# Side-chain chemistry at a minibinder interface with a DUF2624 protein

The site on the DUF2624 domain-containing protein posed a problem of mixed chemistry. Its helices displayed aliphatic and aromatic side chains among charged ones, so a binder had to cover nonpolar surface while leaving polar groups with partners or access to water.

Target sequence: MENVHPMIQQIVNQRINQVTADELYQQAVQFGIPISKDQAARVAGRVHGKNINLFDSAGQKTLRQILVEELGQNMAERLNRRFEELMAKYQ

Starting minibinder, 88 residues: MSLEALRAIGDGIYNAMFEWVAYFEIAESDEYPEEEKEKARLQVARADYKIGKLNRLASASPEEAERIKREMREKLDEMEEEYRRRFG

A model of the two together, with the target as the first chain:
Amino acid sequence: MENVHPMIQQIVNQRINQVTADELYQQAVQFGIPISKDQAARVAGRVHGKNINLFDSAGQKTLRQILVEELGQNMAERLNRRFEELMAKYQ
Amino acid sequence: MSLEALRAIGDGIYNAMFEWVAYFEIAESDEYPEEEKEKARLQVARADYKIGKLNRLASASPEEAERIKREMREKLDEMEEEYRRRFG
């Protein structure tokens, strides 16, 4: 598997760190992921400005903790497992 | 390559990563009918293809970039037609 280009990593990280509540909620509705508007707002608010790096373990851990605390263990574990599968493919 | 082009590539990968994760959950879940899982598998494959090609595009020479963009356009059109033919 090929590593993601460093400049692309920076852009992807900028996008996740600027994610909005409306964006998260619309994506969840589109894909049938049962989260509330309030949960989406709390996740987006906690991600915003954290400078999360999706391409390193510390950033992934921070995101996972936010998801657990705001969405609950079961939902967060399901989403995080899929994300880890993706990152293993491109890390 | 220009910063504008790199931004467009990064935006595309960001969106495709979200698509990949969401559709992969459906594709691998026993909670969905087989037809819905088949649709999701095609969408995972499409998202995966986009991520890989866009990532290579970010490092491509001008000649290689034109080849990659042409291949992507053709393949994505083919995948879209297959989806419509099977499920549309």
């Amino acid at each position: 598997m090929e590593n993601v280009h460093p400049m692309i990593q920076q852009i992807v990280n900028q996008r996740i760190n600027q994610v909005t509540a409306d964006e998260l909620y619309q994506q969840a509705v589109q894909f049938g992921i049962p989260i509330s508007k309030d949960q989406a707002a709390r996740v987006a608010g906690r991600v915003h400005g954290k400078n999360i790096n999706l391409f390193d373990s510390a950033g992934q851990k921070t995101l996972r903790q936010i998801l657990v605390e705001e969405l609950g263990q079961n939902m967060a574990e399901r989403l995080n497992r899929r994300f880890e599968e993706l990152m293993a493919k491109y890390q | 390559m220009s910063l504008e082009a790199l931004r467009a590539i990064g935006d595309g990968i960001y969106n495709a990563m979200f698509e990949w994760v969401a559709y992969f959950e459906i594709a691998e879940s026993d909670e969905y009918p087989e037809e819905e899982k088949e649709k999701a598998r095609l969408q995972v494959a499409r998202a995966d293809y986009k991520i890989g090609k866009l990532n290579r595009l970010a490092s491509a020479s001008p000649e290689e970039a034109e080849r990659i963009k042409r291949e992507m356009r053709e393949k994505l059109d083919e995948m879209e037609e297959e989806y419509r033919r099977r499920f549309g």

At each step, a script made one mutation in the template, the best binder so far, and only an improvement was carried forward. All structures, like every gain, loss or lack of change, were estimated by computation rather than measured.

## The first helix and the surface around target Tyr90

The first step put alanine in place of Ile13, which rested against target Ile8. The mutation was predicted to be harmless, but was not adopted. Alanine only grazed Ile8, suggesting that this contact was dispensable. Elsewhere, the binder gained contacts with target Phe31 and Phe55, while its Tyr14 lost a hydrogen bond to target Glu23.

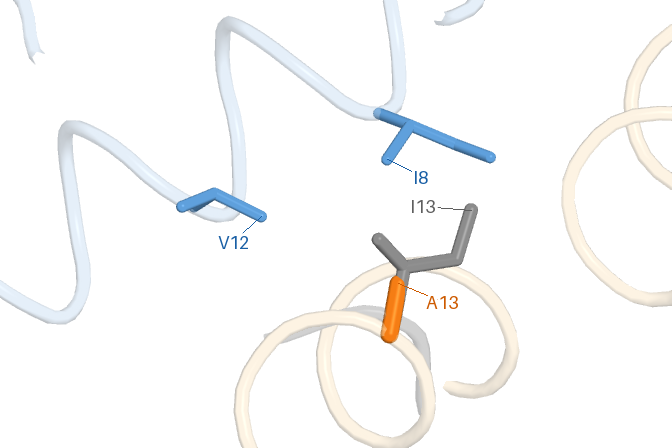
Alanine (orange) in place of Ile13 (gray), with target Ile8 and Val12 (blue). Dashes in these pictures mark polar contacts in a single prediction; the description keeps to bonds found in a majority of the models.

Valine was next tried in place of Gly52, a second-helix residue that scarcely reached target Tyr90. Predicted affinity was essentially unchanged. Valine lay against the ring, but binder Arg7 lost its hydrogen bond to target Gln14, possibly offsetting any benefit.

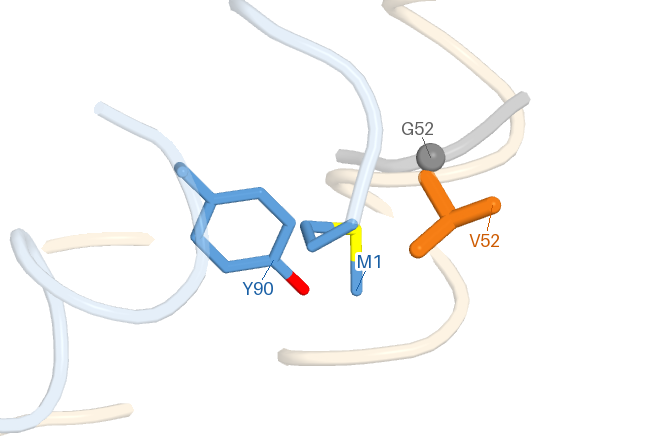
Valine in place of Gly52, with target Met1 and Tyr90.

Tyrosine in place of Phe24 added a hydroxyl to a ring lying against target Arg82 and Glu85. It was predicted to be tolerated, without advantage. Both contacts survived and a hydrogen bond to Glu85 formed, perhaps worth little more than the bonds to water it replaced.

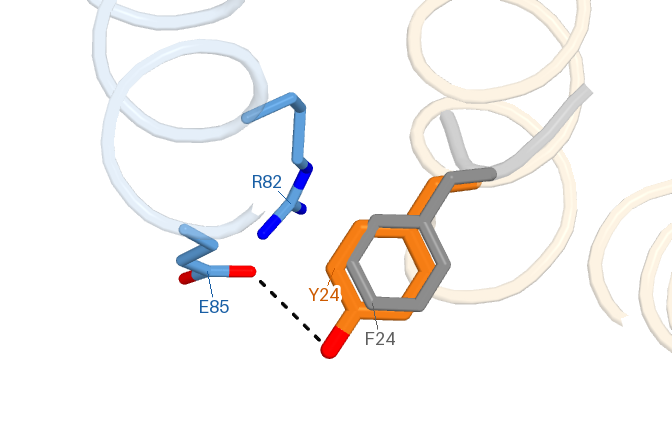
Tyrosine in place of Phe24, with target Arg82 and Glu85.

Leucine in place of Ile13 moved the branch point of the side chain touching target Ile8. The variant was inferior by the score. Leucine reached target Val12 as well as Ile8, and binder Tyr14 lost its bond to target Glu23. Since the alanine variant had lost that bond without penalty, crowding near Val12 seemed the likelier cause.

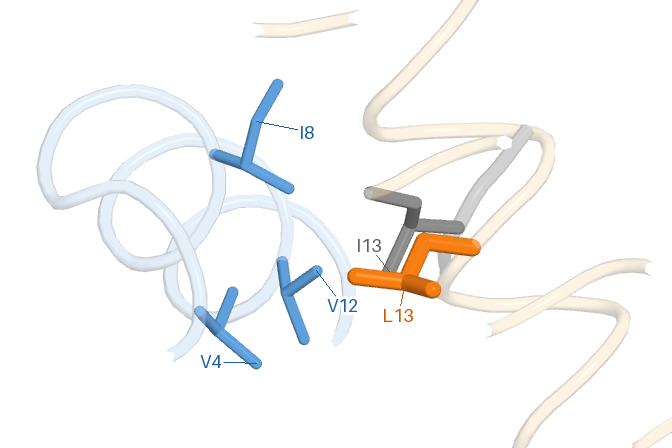
Leucine in place of Ile13, with target Val4, Ile8 and Val12.

## The aromatic middle of the first helix

The fifth step put tyrosine in place of Phe18, whose ring contacted target Gln27. Predicted affinity increased, and this design became the template. Tyrosine kept that contact and hydrogen-bonded to target Glu23, while binder Glu19 met target Phe31. A ring with a polar tip probably suited this partly polar surface.

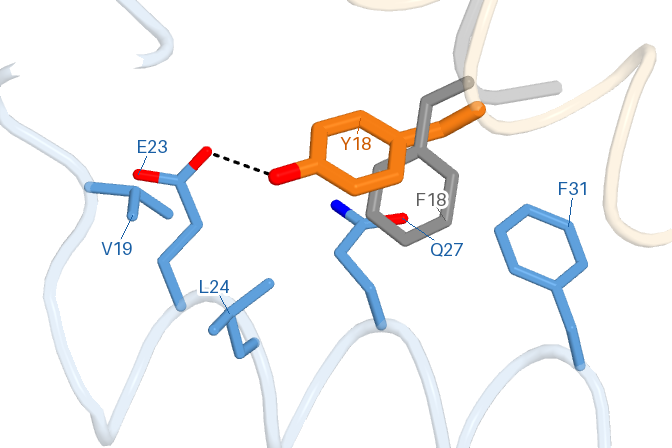
Tyrosine in place of Phe18, with target Glu23, Leu24, Gln27 and Phe31.

Phenylalanine was then placed at position 14, in place of a tyrosine that covered target Val12, Arg15 and Ile16 and bonded to target Glu23. The design was predicted to bind far worse. The ring's packing remained, but neither it nor binder Tyr18 now bonded to Glu23, suggesting that the missing hydroxyl had helped satisfy that carboxylate.

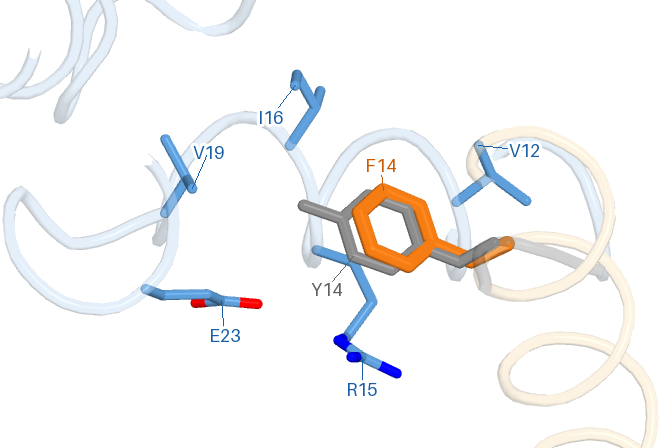
Phenylalanine in place of Tyr14, with target Val12, Arg15, Ile16 and Glu23.

Glutamine in place of Ile13 brought an amide to the contact with target Ile8. This was predicted to be severely damaging. Like leucine, glutamine touched both Ile8 and Val12 of the target, and binder Tyr14 and Tyr18 lost their bonds to target Glu23. The cost of shielding an amide from water may have compounded the crowding.

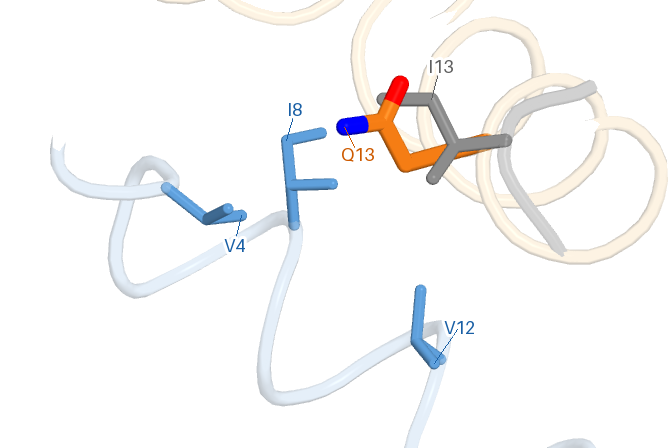
Glutamine in place of Ile13, with target Val4, Ile8 and Val12.

Tyrosine in place of Trp20 shrank an aromatic group that spanned target Arg82, Glu85 and Leu86. The mutation was predicted to be advantageous and joined Tyr18 in the template. The new ring touched only Leu86, but binder Val21 now reached target Leu79, and binder Ile51 reached target Leu86. Removing the bulky indole plausibly let its neighbours settle closer.

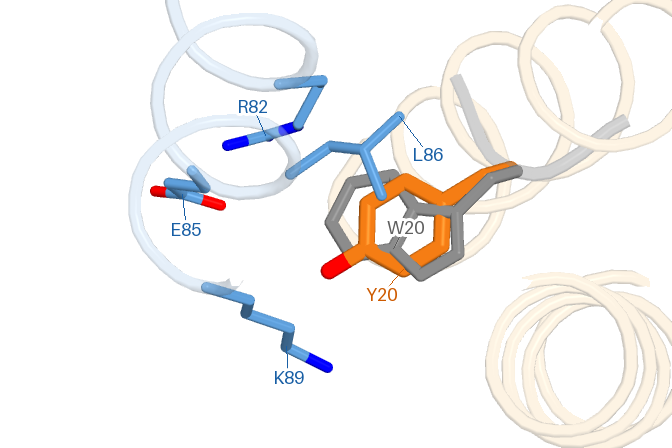
Tyrosine in place of Trp20, with target Arg82, Glu85, Leu86 and Lys89.

On this template, phenylalanine was retried in place of Tyr14, which still bonded to target Glu23 and lay across target Val12, Arg15 and Ile16. Predicted affinity again decreased sharply. This time only the residue's own hydrogen bond disappeared, strengthening the inference that its hydroxyl mattered.

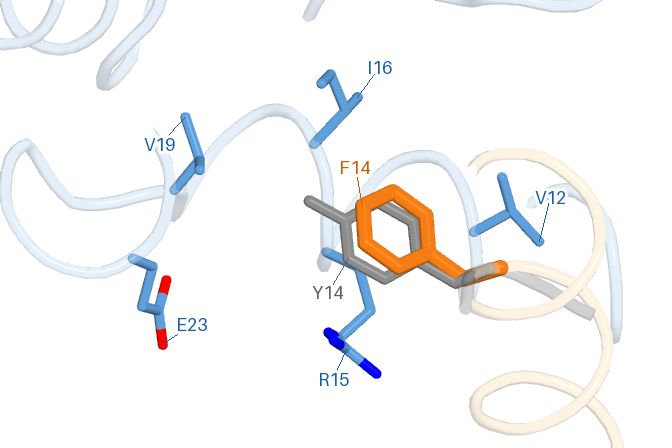
Phenylalanine in place of Tyr14, with target Val12, Arg15, Ile16, Val19 and Glu23.

## The second helix and contacts along the first

The tenth step put arginine in place of Asn55, which touched target Val4 and hydrogen-bonded to the backbone of target Asn3 and His5. It was predicted to be harmful. Arginine lay along target Asn3, Val4 and Tyr90 but made neither bond, so the short amide apparently fitted this loop better.

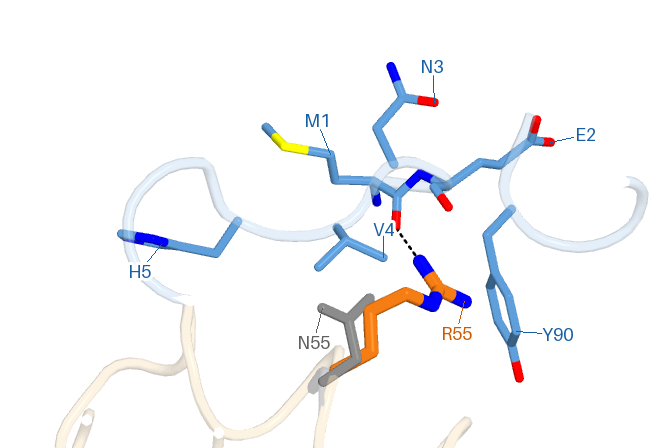
Arginine in place of Asn55, with target Asn3, Val4, His5 and Tyr90.

Leucine in place of Tyr18 removed a ring that by now rested on target Leu24 and Gln27, without its earlier hydrogen bond. The variant was predicted to bind worse. Leucine kept Gln27 but exchanged Leu24 for target Phe31, and binder Tyr14 lost its bond to target Glu23. Tyrosine may therefore have served partly to support its neighbour.

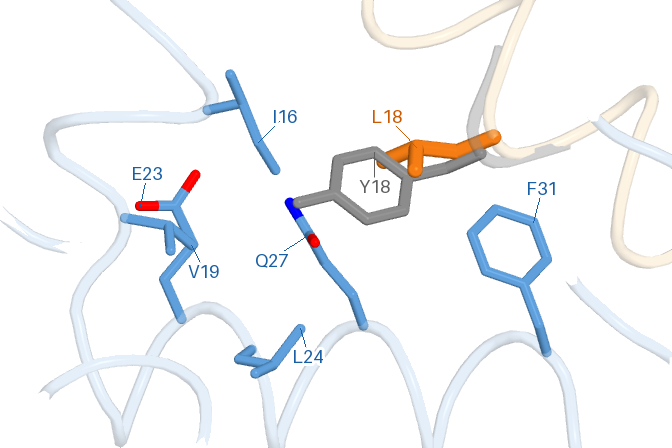
Leucine in place of Tyr18, with target Glu23, Leu24, Gln27 and Phe31.

Valine in place of Ile51 took one carbon from a side chain touching target Leu86 and Tyr90. By the score, the result was far inferior. Valine reached only Tyr90, and the bond between binder Tyr14 and target Glu23 was lost. An underfilled space might have altered how the helices sat.

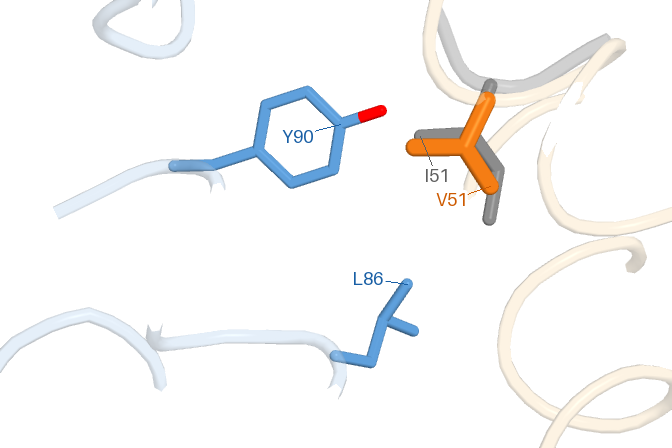
Valine in place of Ile51, with target Leu86 and Tyr90.

Arginine was then tried in place of Gly52, whose backbone in this template hydrogen-bonded to target Tyr90. Predicted affinity hardly moved, and glycine stayed. Arginine lacked that bond and merely brushed target Glu2 and Tyr90, presumably remaining mostly in solvent.

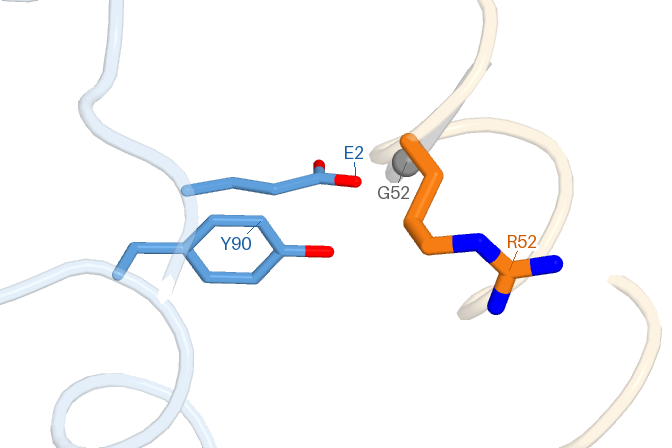
Arginine in place of Gly52, with target Glu2 and Tyr90.

Histidine in place of Gly52 introduced a ring at the same backbone contact with target Tyr90. This was predicted to be helpful, and it entered the template. Histidine packed against target Glu2 and Tyr90 and hydrogen-bonded to Glu2. Binder Asn55 also bonded to Glu2 and binder Asp48 gained a backbone hydrogen bond with Tyr90, although binder Ile51 left target Leu86. The compact polar ring seemed to engage both ends of the target as neither valine nor arginine had.

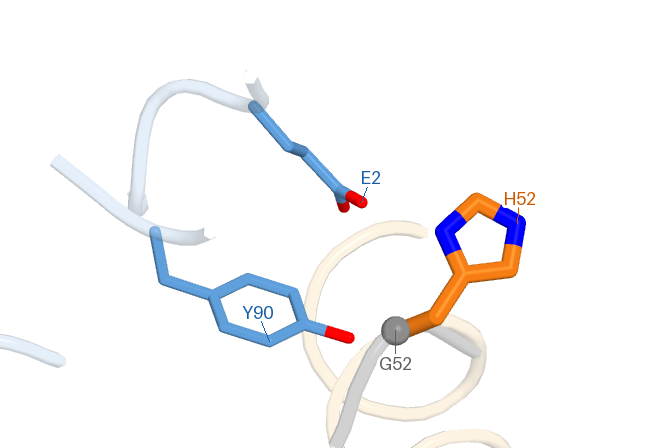
Histidine in place of Gly52, with target Glu2 and Tyr90.

Lysine in place of Leu6 put a charge where the first helix met target Met7. A large decrease in predicted affinity followed. Lysine still touched Met7, but binder Met17 lost contact with target Val12. An ammonium group was probably a poor match for this nonpolar patch.

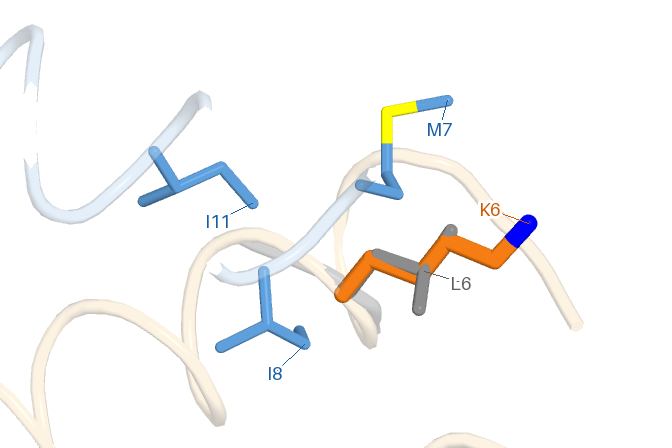
Lysine in place of Leu6, with target Met7, Ile8 and Ile11.

Alanine was tried in place of Asp48, which made a salt bridge with target Lys89 and hydrogen bonds with target Tyr90. The mutation was predicted to be damaging. Alanine only skimmed Tyr90, binder Glu31 lost its salt bridge with target Arg78, and binder His52 no longer packed against target Glu2. These losses likely outweighed the return of binder Ile51 to target Leu86.

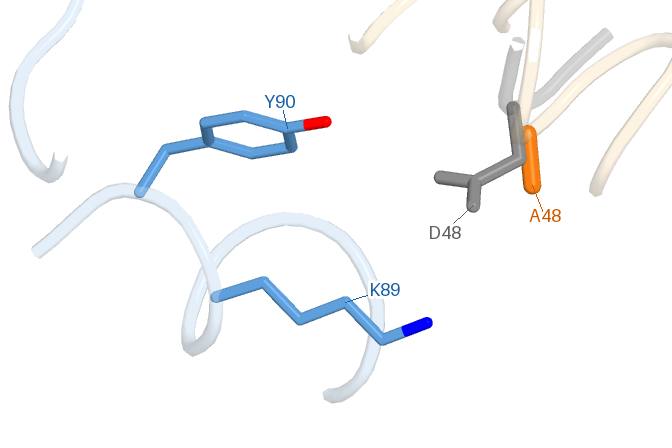
Alanine in place of Asp48, with target Lys89 and Tyr90.

Leucine in place of Ile51 changed the shape, but not the size, of a side chain resting on target Tyr90. The design was predicted to bind much worse. Leucine retained that contact, yet binder Asp48 lost its hydrogen bonds to Tyr90, and binder Met17 parted from target Val12. The different branching may have disturbed the seating of the target's ring.

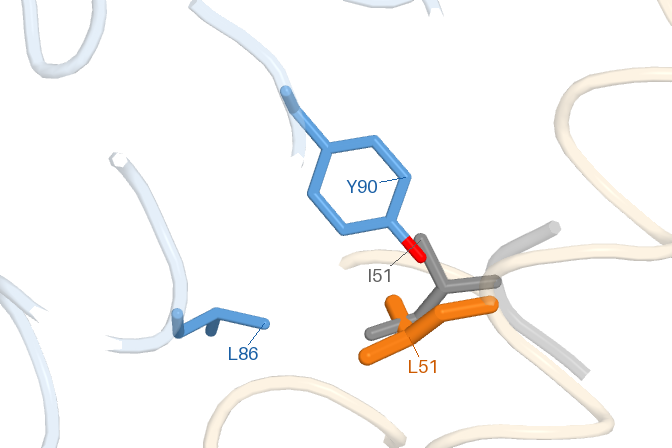
Leucine in place of Ile51, with target Leu86 and Tyr90.

## The interface as a whole

The best design carried tyrosine in place of both Phe18 and Trp20, and histidine in place of Gly52. It was far superior to the starting binder by the score, and its interface was predicted with confidence.

Final sequence: MSLEALRAIGDGIYNAMYEYVAYFEIAESDEYPEEEKEKARLQVARADYKIHKLNRLASASPEEAERIKREMREKLDEMEEEYRRRFG

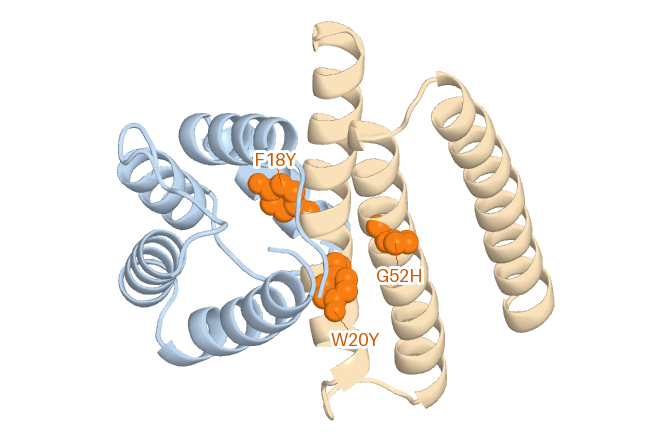
The final complex, with the target pale blue, the binder pale orange and the side chains that differ from the start as orange spheres.

On the binder's first helix, the predictions favored nonpolar leucine at position 6 against target Met7, and tyrosine at 14, with its hydroxyl on target Glu23. They also favored tyrosine at 18, beside target Gln27, and at 20, against target Leu86. Binder Met17 and Val21 supplied nonpolar packing, while binder Asp11 paired with target Arg15 and binder Glu25 with target Arg78 and Arg82, although these positions were never varied.

On the second helix, the predictions favored aspartate at 48 for target Lys89 and Tyr90, isoleucine at 51 against Tyr90, histidine at 52 between target Glu2 and Tyr90, and asparagine at 55 for the backbone of the target's N-terminal loop. They argued against lysine at 6, leucine or glutamine at 13, leucine at 18, alanine at 48 and arginine at 55. Even conservative replacements of binder Tyr14 and Ile51 were predicted to be very costly, suggesting that this target rewarded precise shape and well-placed polar groups more than added contact alone.